# Antibody Fv variants against a phage gp6-like head-tail connector protein

The target is a phage gp6-like head-tail connector protein, possibly a single domain of it. The binding site spans several helices and nearby loops, including the C-terminal tail.

Target sequence: MVVTLNEMKNYLRVDYDEDDALIESIIGASERLCMDVVRMDSLEEFSAVENAKISVLYAAAYLYEHREEADHRALTLTLRALLFGARKEAF

Starting Fv: VH: QVQLVQSGAEVKKPGASVKVSCKASGYTFTYVLINWVRQATGQGLEWMGWMGPDDGGTGYAQKFQGRVTMTRNTSISTAYMELSSLRSEDTAVYYCARPSPDKQYFGFGRMGVWGQGTTVTVSS VL: QSVLTQPPSVSAAPGQKVTISCSGSSSIPEDYSFYWYQQLPGTAPKLLIYSDSNRPSGIPDRFSGSKSGTSATLGITGLQTGDEADYYCGTLNIRGTVSVVFGGGTKLTVL

H: and L: mark the binder's heavy and light chains, and residues without a prefix belong to the target. Numbering runs sequentially along each chain. All structures and effects on binding are computed predictions, not measurements. The starting Fv is the first lead.

## Trial 1

H:F106->S scores far above the starting design. The phenylalanine only grazes E50, G85 and A86, whereas the serine forms backbone-to-backbone hydrogen bonds with G85 and A86. A small side chain probably lets CDR-H3 lie closer to the tail. H:T28 and H:Y31 also gain tail contacts, while H:L33 and H:Y105 lose some packing. This variant becomes the current lead.

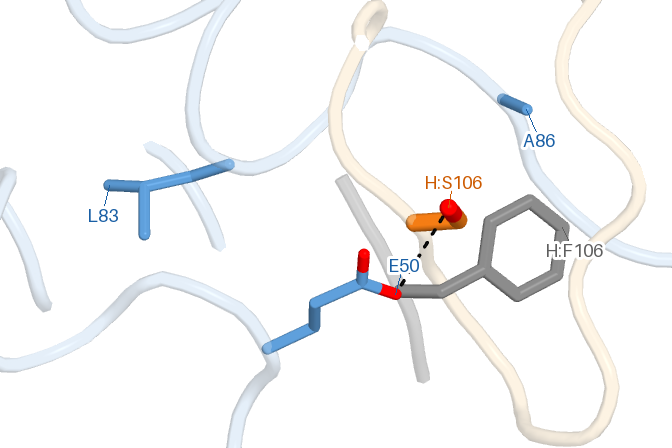
H:F106->S beside E50, L83 and A86, with the old side chain gray, the new one orange and target residues blue. The close-ups each come from a single predicted structure, whose polar contacts are dashed; some don't hold up in repeat predictions, and the text doesn't count them.

## Trial 2

H:Y105->N ranks far worse than the current lead. The tyrosine rests against M40 and F84, and with asparagine the complex has no reliable predicted arrangement. A short polar side chain likely cannot cover this hydrophobic patch, so tyrosine stays.

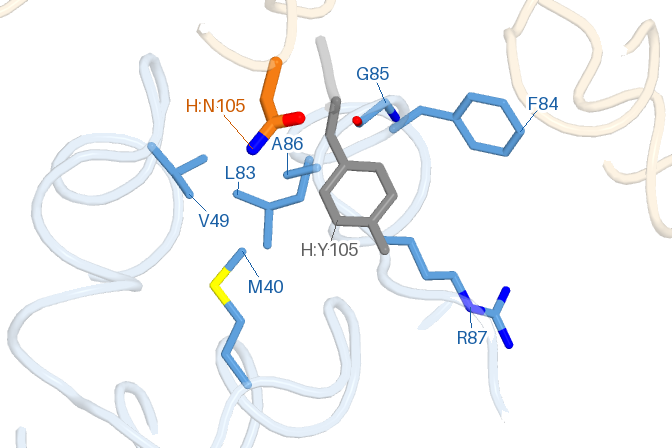
H:Y105->N with M40, V49 and the stretch from L83 to R87.

## Trial 3

H:L33->A is predicted to be harmful and is dropped. Leucine in CDR-H1 lies against A81 and G85 and shares a backbone hydrogen bond with G85. Alanine keeps no consistent contact, suggesting that leucine's packing also holds the backbone in place. A new salt bridge from H:D54 to R87 does not compensate.

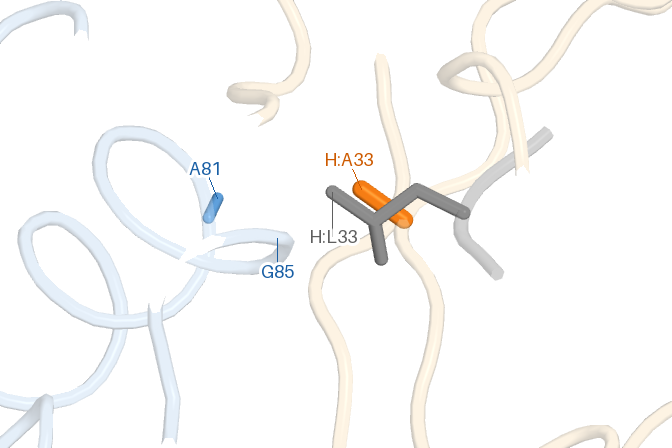
H:L33->A next to A81 and G85.

## Trial 4

H:Y31->D scores below the current lead, which stands. The CDR-H1 tyrosine packs against R87, while aspartate merely brushes F84. H:T28 also loses its hydrogen bonds to E89, although H:V32 and H:P99 gain packing with F84. The ring appears to help position the tail.

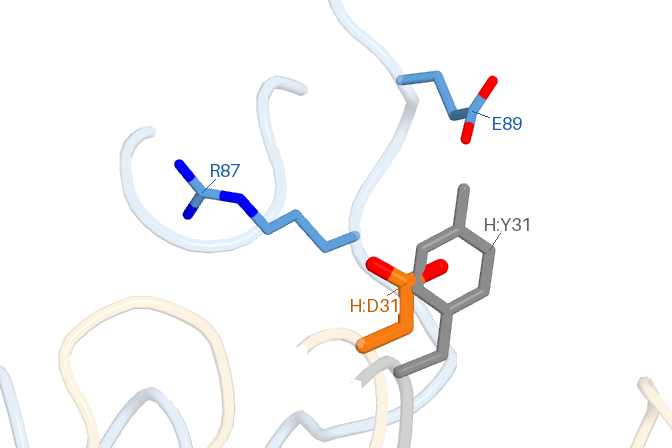
H:Y31->D with R87 and E89.

## Trial 5

H:S106->L is predicted to be strongly harmful. Serine pairs its backbone with G85 and A86, but the leucine variant cannot be placed on the target with confidence. As with the original phenylalanine, a bulky hydrophobic group may hinder that close approach. Serine is retained.

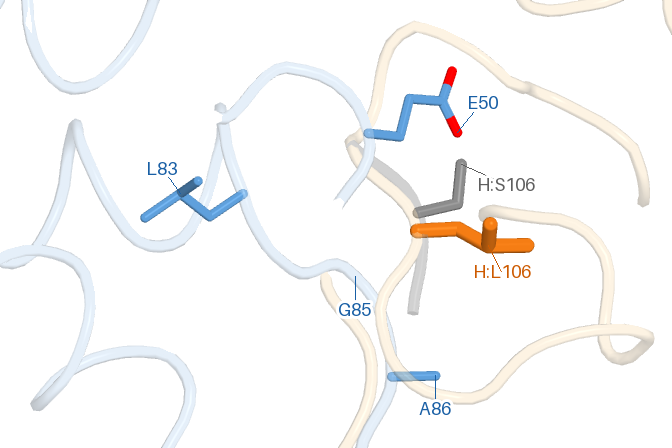
H:S106->L near E50, L83, G85 and A86.

## Trial 6

With H:G109->N, the design ranks far better and takes over as the current lead. Glycine has no lasting contact, whereas asparagine hydrogen bonds to N51, plausibly giving CDR-H3 another polar anchor. Elsewhere, L:L92 gains packing against L82 and H:T28 loses its backbone bond to E89.

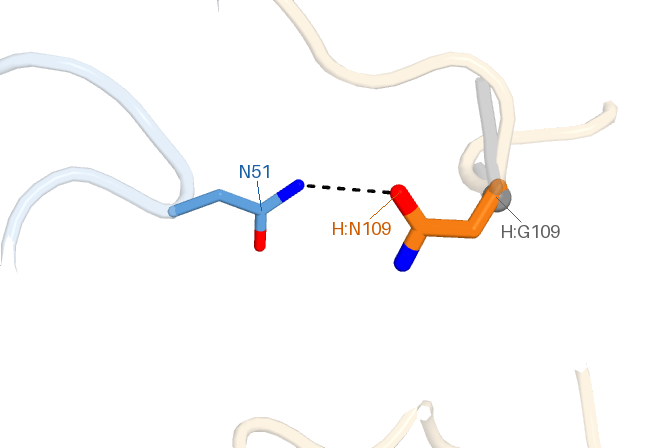
H:G109->N beside N51.

## Trial 7

H:Y31->H, L:P29->N and L:G96->A together score below the current lead and are discarded. Histidine keeps the packing against R87 and adds a backbone bond to it, but lacks tyrosine's contacts with E89 and A90. L:N29 meets Y11 as proline does, and L:A96, like glycine, only skims Y58. Reduced tail coverage is a possible cause, though no change is isolated.

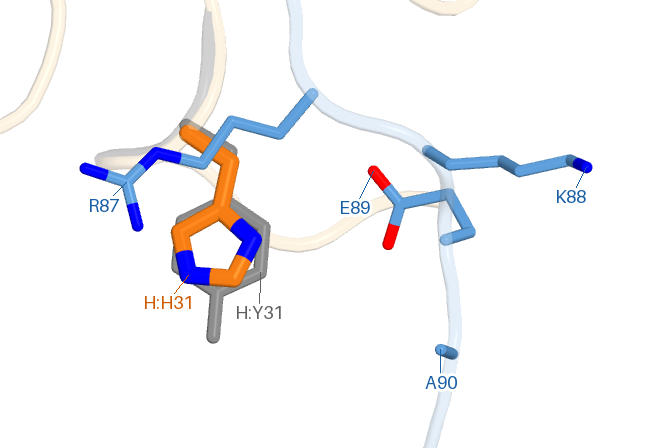
H:Y31->H with R87, K88, E89 and A90.

## Trial 8

H:Q104->K ranks about level with the current lead. Glutamine lightly touches A86, R87 and K88, while lysine packs against K88. Contact between two positive side chains may bring little net benefit, and glutamine stays.

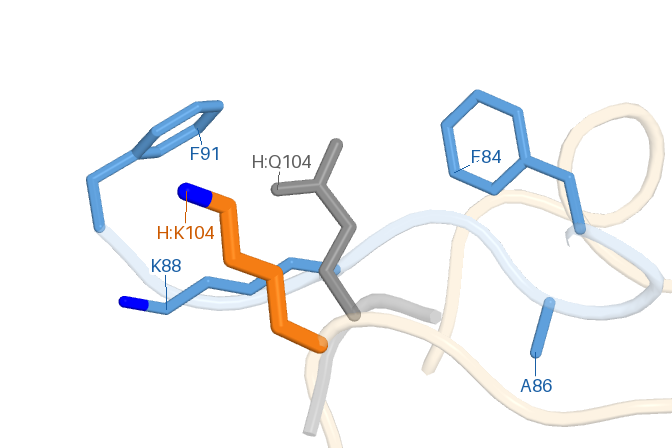
H:Q104->K near F84, A86, K88 and F91.

## Trial 9

The combination of H:G107->R, L:Y35->F and L:L92->R ranks far worse and is set aside. In the current lead, H:G107 sits close to E50, N51, A81, L82 and G85, L:Y35 hydrogen bonds to E50, and L:L92 contacts I54 and L82. The variant yields no dependable pose. Crowding, a missing hydroxyl or a charge on a hydrophobic surface could each contribute.

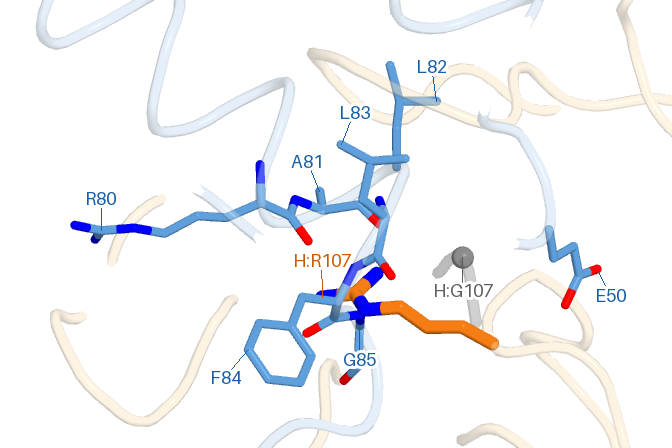
H:G107->R, overlaid on the earlier design's pose, with E50 and the stretch from R80 to G85.

## Trial 10

H:G107->Y scores far below the current lead. Unlike glycine, tyrosine packs against V49, E50, N51, L83 and G85, and it bonds to the E50 backbone. However, the pose moves, separating H:V32 from A86 and H:L33 from G85. The ring seems to fit only by displacing the binder, so glycine remains.

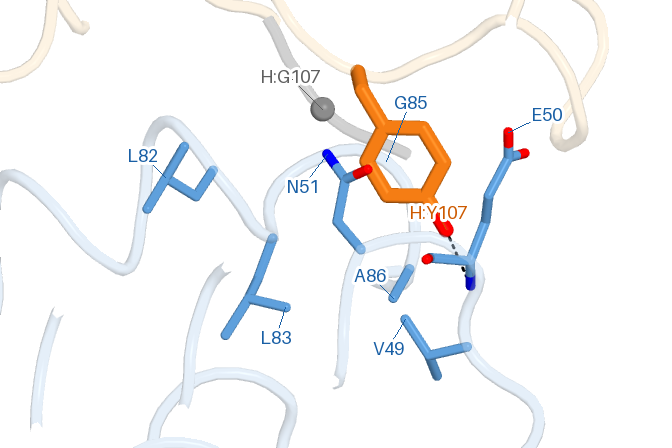
H:G107->Y among V49, E50, N51, L83 and G85.

## Trial 11

H:G52->D, L:Y32->A and L:V98->M are jointly predicted to be helpful, and all three enter the current lead. Where glycine has no stable contact, H:D52 forms salt bridges with R80 and R87. L:M98 keeps valine's contacts with Y58 and T78 and also reaches L82. L:A32 largely releases I54, which L:P29 picks up, and the H:G107 backbone gains a hydrogen bond to E50. Charge pairing and fuller packing are both plausible causes, but their shares cannot be separated.

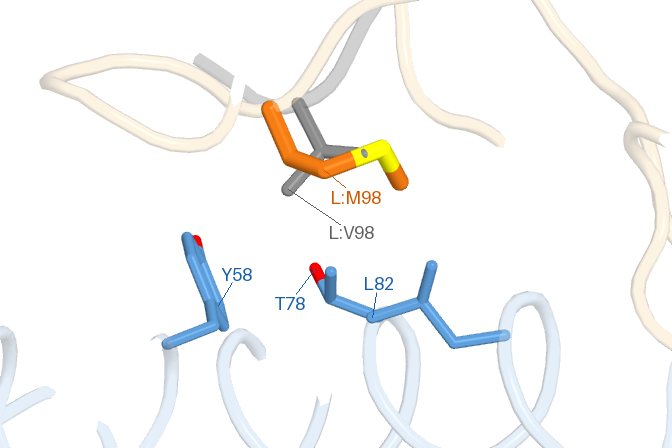
L:V98->M with Y58, T78 and L82.

## Trial 12

H:F108->Y, H:N109->I and L:D31->E rank worse as a set and are not kept. H:Y108 preserves phenylalanine's contacts with A81 and L82. Isoleucine cannot make asparagine's hydrogen bond to N51, though L:Y35 gains one. L:E31 adds contact with L57, but loses aspartate's salt bridge to K53 and remains near the negative E7. Lost polar pairings, including the H:G107 bond to E50, may explain the decline.

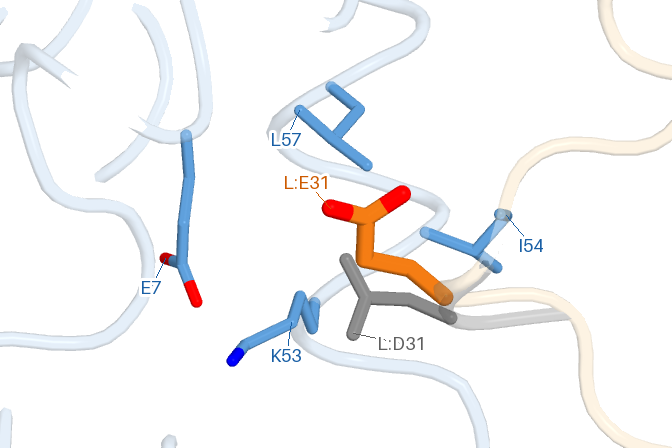
L:D31->E near E7, K53, I54 and L57.

## Trial 13

A variant carrying H:D52->G, H:D102->E and H:S106->Y scores below the current lead, which is unchanged. Glycine removes the salt bridges to R80 and R87, and neither acid at H:102 steadily engages the target. H:Y106 packs against E50 and A86 and keeps the backbone bond to G85, but not the one to A86. Either loss could matter. Since tyrosine still permits a pose here, size alone seems insufficient to explain leucine's result in trial 5.

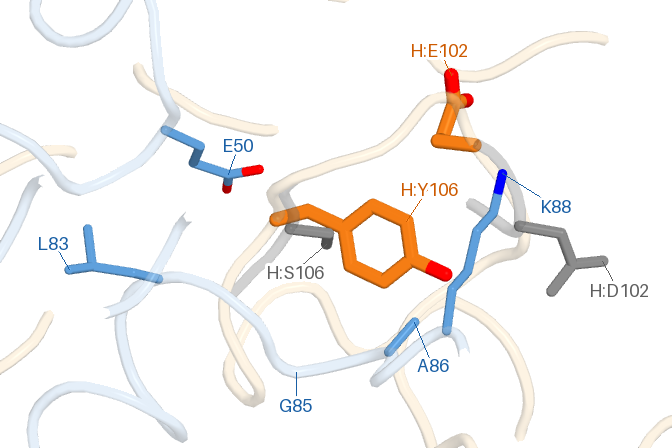
H:S106->Y and H:D102->E with E50, L83, G85, A86 and K88.

## Trial 14

H:D54->E is predicted to be harmless, ranking about the same as the current lead. Aspartate only grazes R87 and F91, while the longer glutamate forms a salt bridge with R87. That arginine already pairs with H:D52, so another partner may be redundant. The change is not adopted.

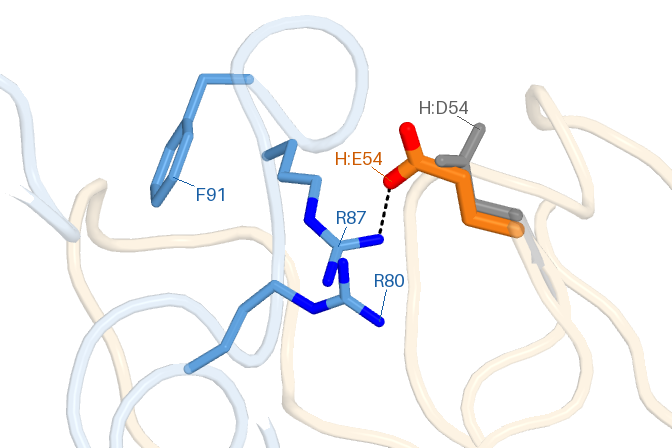
H:D54->E beside R80, R87 and F91.

## Trial 15

On its own, H:F108->Y ranks far worse, so phenylalanine stays. Both residues pack against A81 and L82 and bond to the A81 backbone, but the H:G107 bond to E50 disappears. The added hydroxyl may be poorly accommodated on this nonpolar surface. The contacts do not explain why the penalty is larger than in trial 12, which includes the same change.

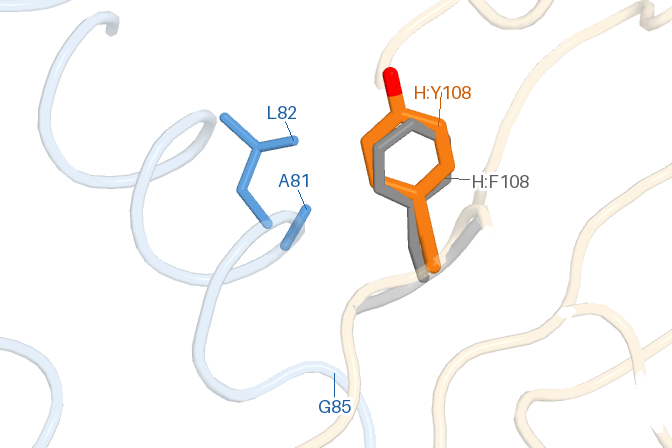
H:F108->Y with A81, L82 and G85.

## Trial 16

L:M98->F is predicted to be very harmful and is dropped. Methionine spans Y58, T78 and L82, whereas phenylalanine retains only L82. The earlier valine also reaches Y58 and T78, so the difficulty is probably the shape of the rigid ring.

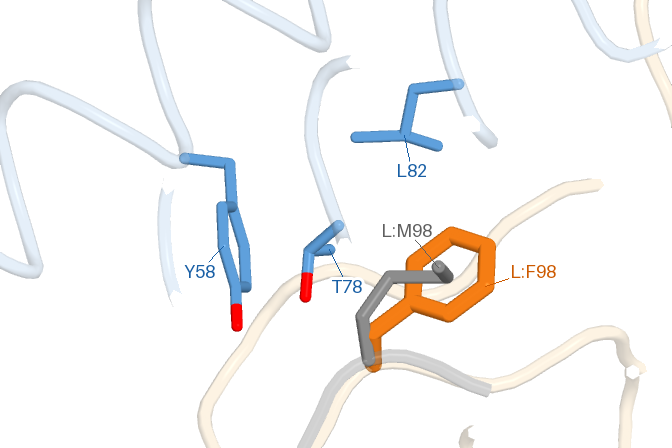
L:M98->F next to Y58, T78 and L82.

## Trial 17

H:S106->D scores below the current lead. Aspartate preserves serine's backbone bonds to G85 and A86, but neighboring H:G107 loses its bond to E50. A negative charge close to that glutamate may be unfavorable, and serine is kept.

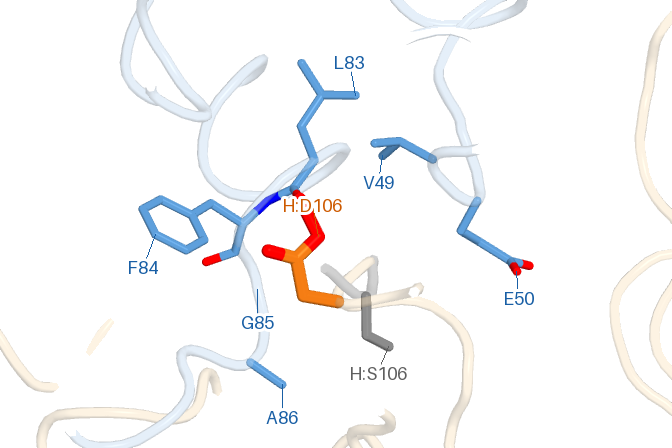
H:S106->D with V49, E50 and the stretch from L83 to A86.

## Trial 18

H:N109->H ranks worse and is not carried forward. Asparagine's hydrogen bond to N51 gives way to a glancing contact, and the H:G107 bond to E50 is lost. Glycine, isoleucine and histidine all miss the N51 bond, suggesting that the amide has the reach and geometry it needs.

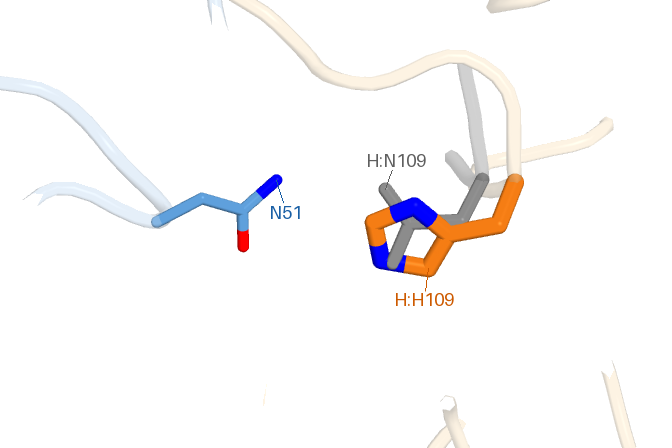
H:N109->H beside N51.

## Final design

The best design is the lead from trial 11, carrying H:G52->D, H:F106->S, H:G109->N, L:Y32->A and L:V98->M. It ranks far better than the start, and its interface is predicted with confidence.

Final Fv: VH: QVQLVQSGAEVKKPGASVKVSCKASGYTFTYVLINWVRQATGQGLEWMGWMDPDDGGTGYAQKFQGRVTMTRNTSISTAYMELSSLRSEDTAVYYCARPSPDKQYSGFNRMGVWGQGTTVTVSS VL: QSVLTQPPSVSAAPGQKVTISCSGSSSIPEDASFYWYQQLPGTAPKLLIYSDSNRPSGIPDRFSGSKSGTSATLGITGLQTGDEADYYCGTLNIRGTMSVVFGGGTKLTVL

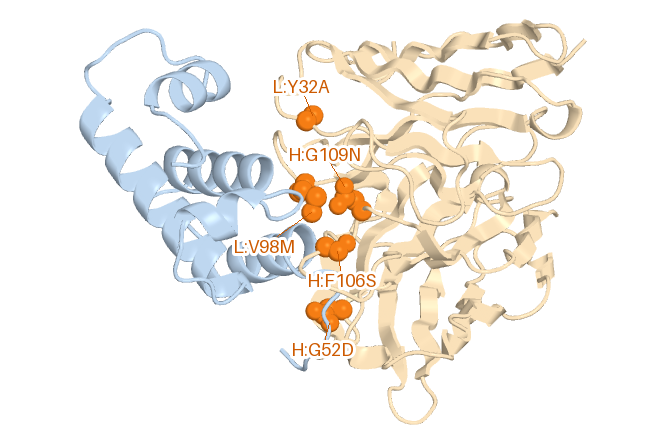
The whole final complex, with the target pale blue, the binder pale orange and side chains that differ from the start as orange spheres.

## What the predictions favor

The predictions favor a CDR-H3 whose backbone hydrogen bonds to A81, G85, A86 and E50. That arrangement does best with small, neutral serine at H:106 and glycine at H:107. On either side, H:Y105 covers the hydrophobic patch around M40 and F84, H:F108 lies against A81 and L82, and H:N109 offers an amide to N51.

Along the tail, aromatic H:Y31 and aliphatic H:L33 are preferred to the smaller replacements tried. The best design also meets R80 and R87 with acidic H:D52, and spans Y58, T78 and L82 with flexible L:M98, although these two arrive in the same set of changes. L:I94 covers the helical surface around I54, while H:R110, L:Y35 and L:S51 give E50 polar partners, but none of these is tested alone.

The predictions disfavor bulky or acidic residues at H:106, large residues at H:107, a short polar residue at H:105, a ring hydroxyl at H:108, loss of the amide at H:109 and phenylalanine at L:98. Added contacts at H:54 and H:104 bring no clear predicted gain, and extra packing is best avoided when it costs backbone pairing with the tail.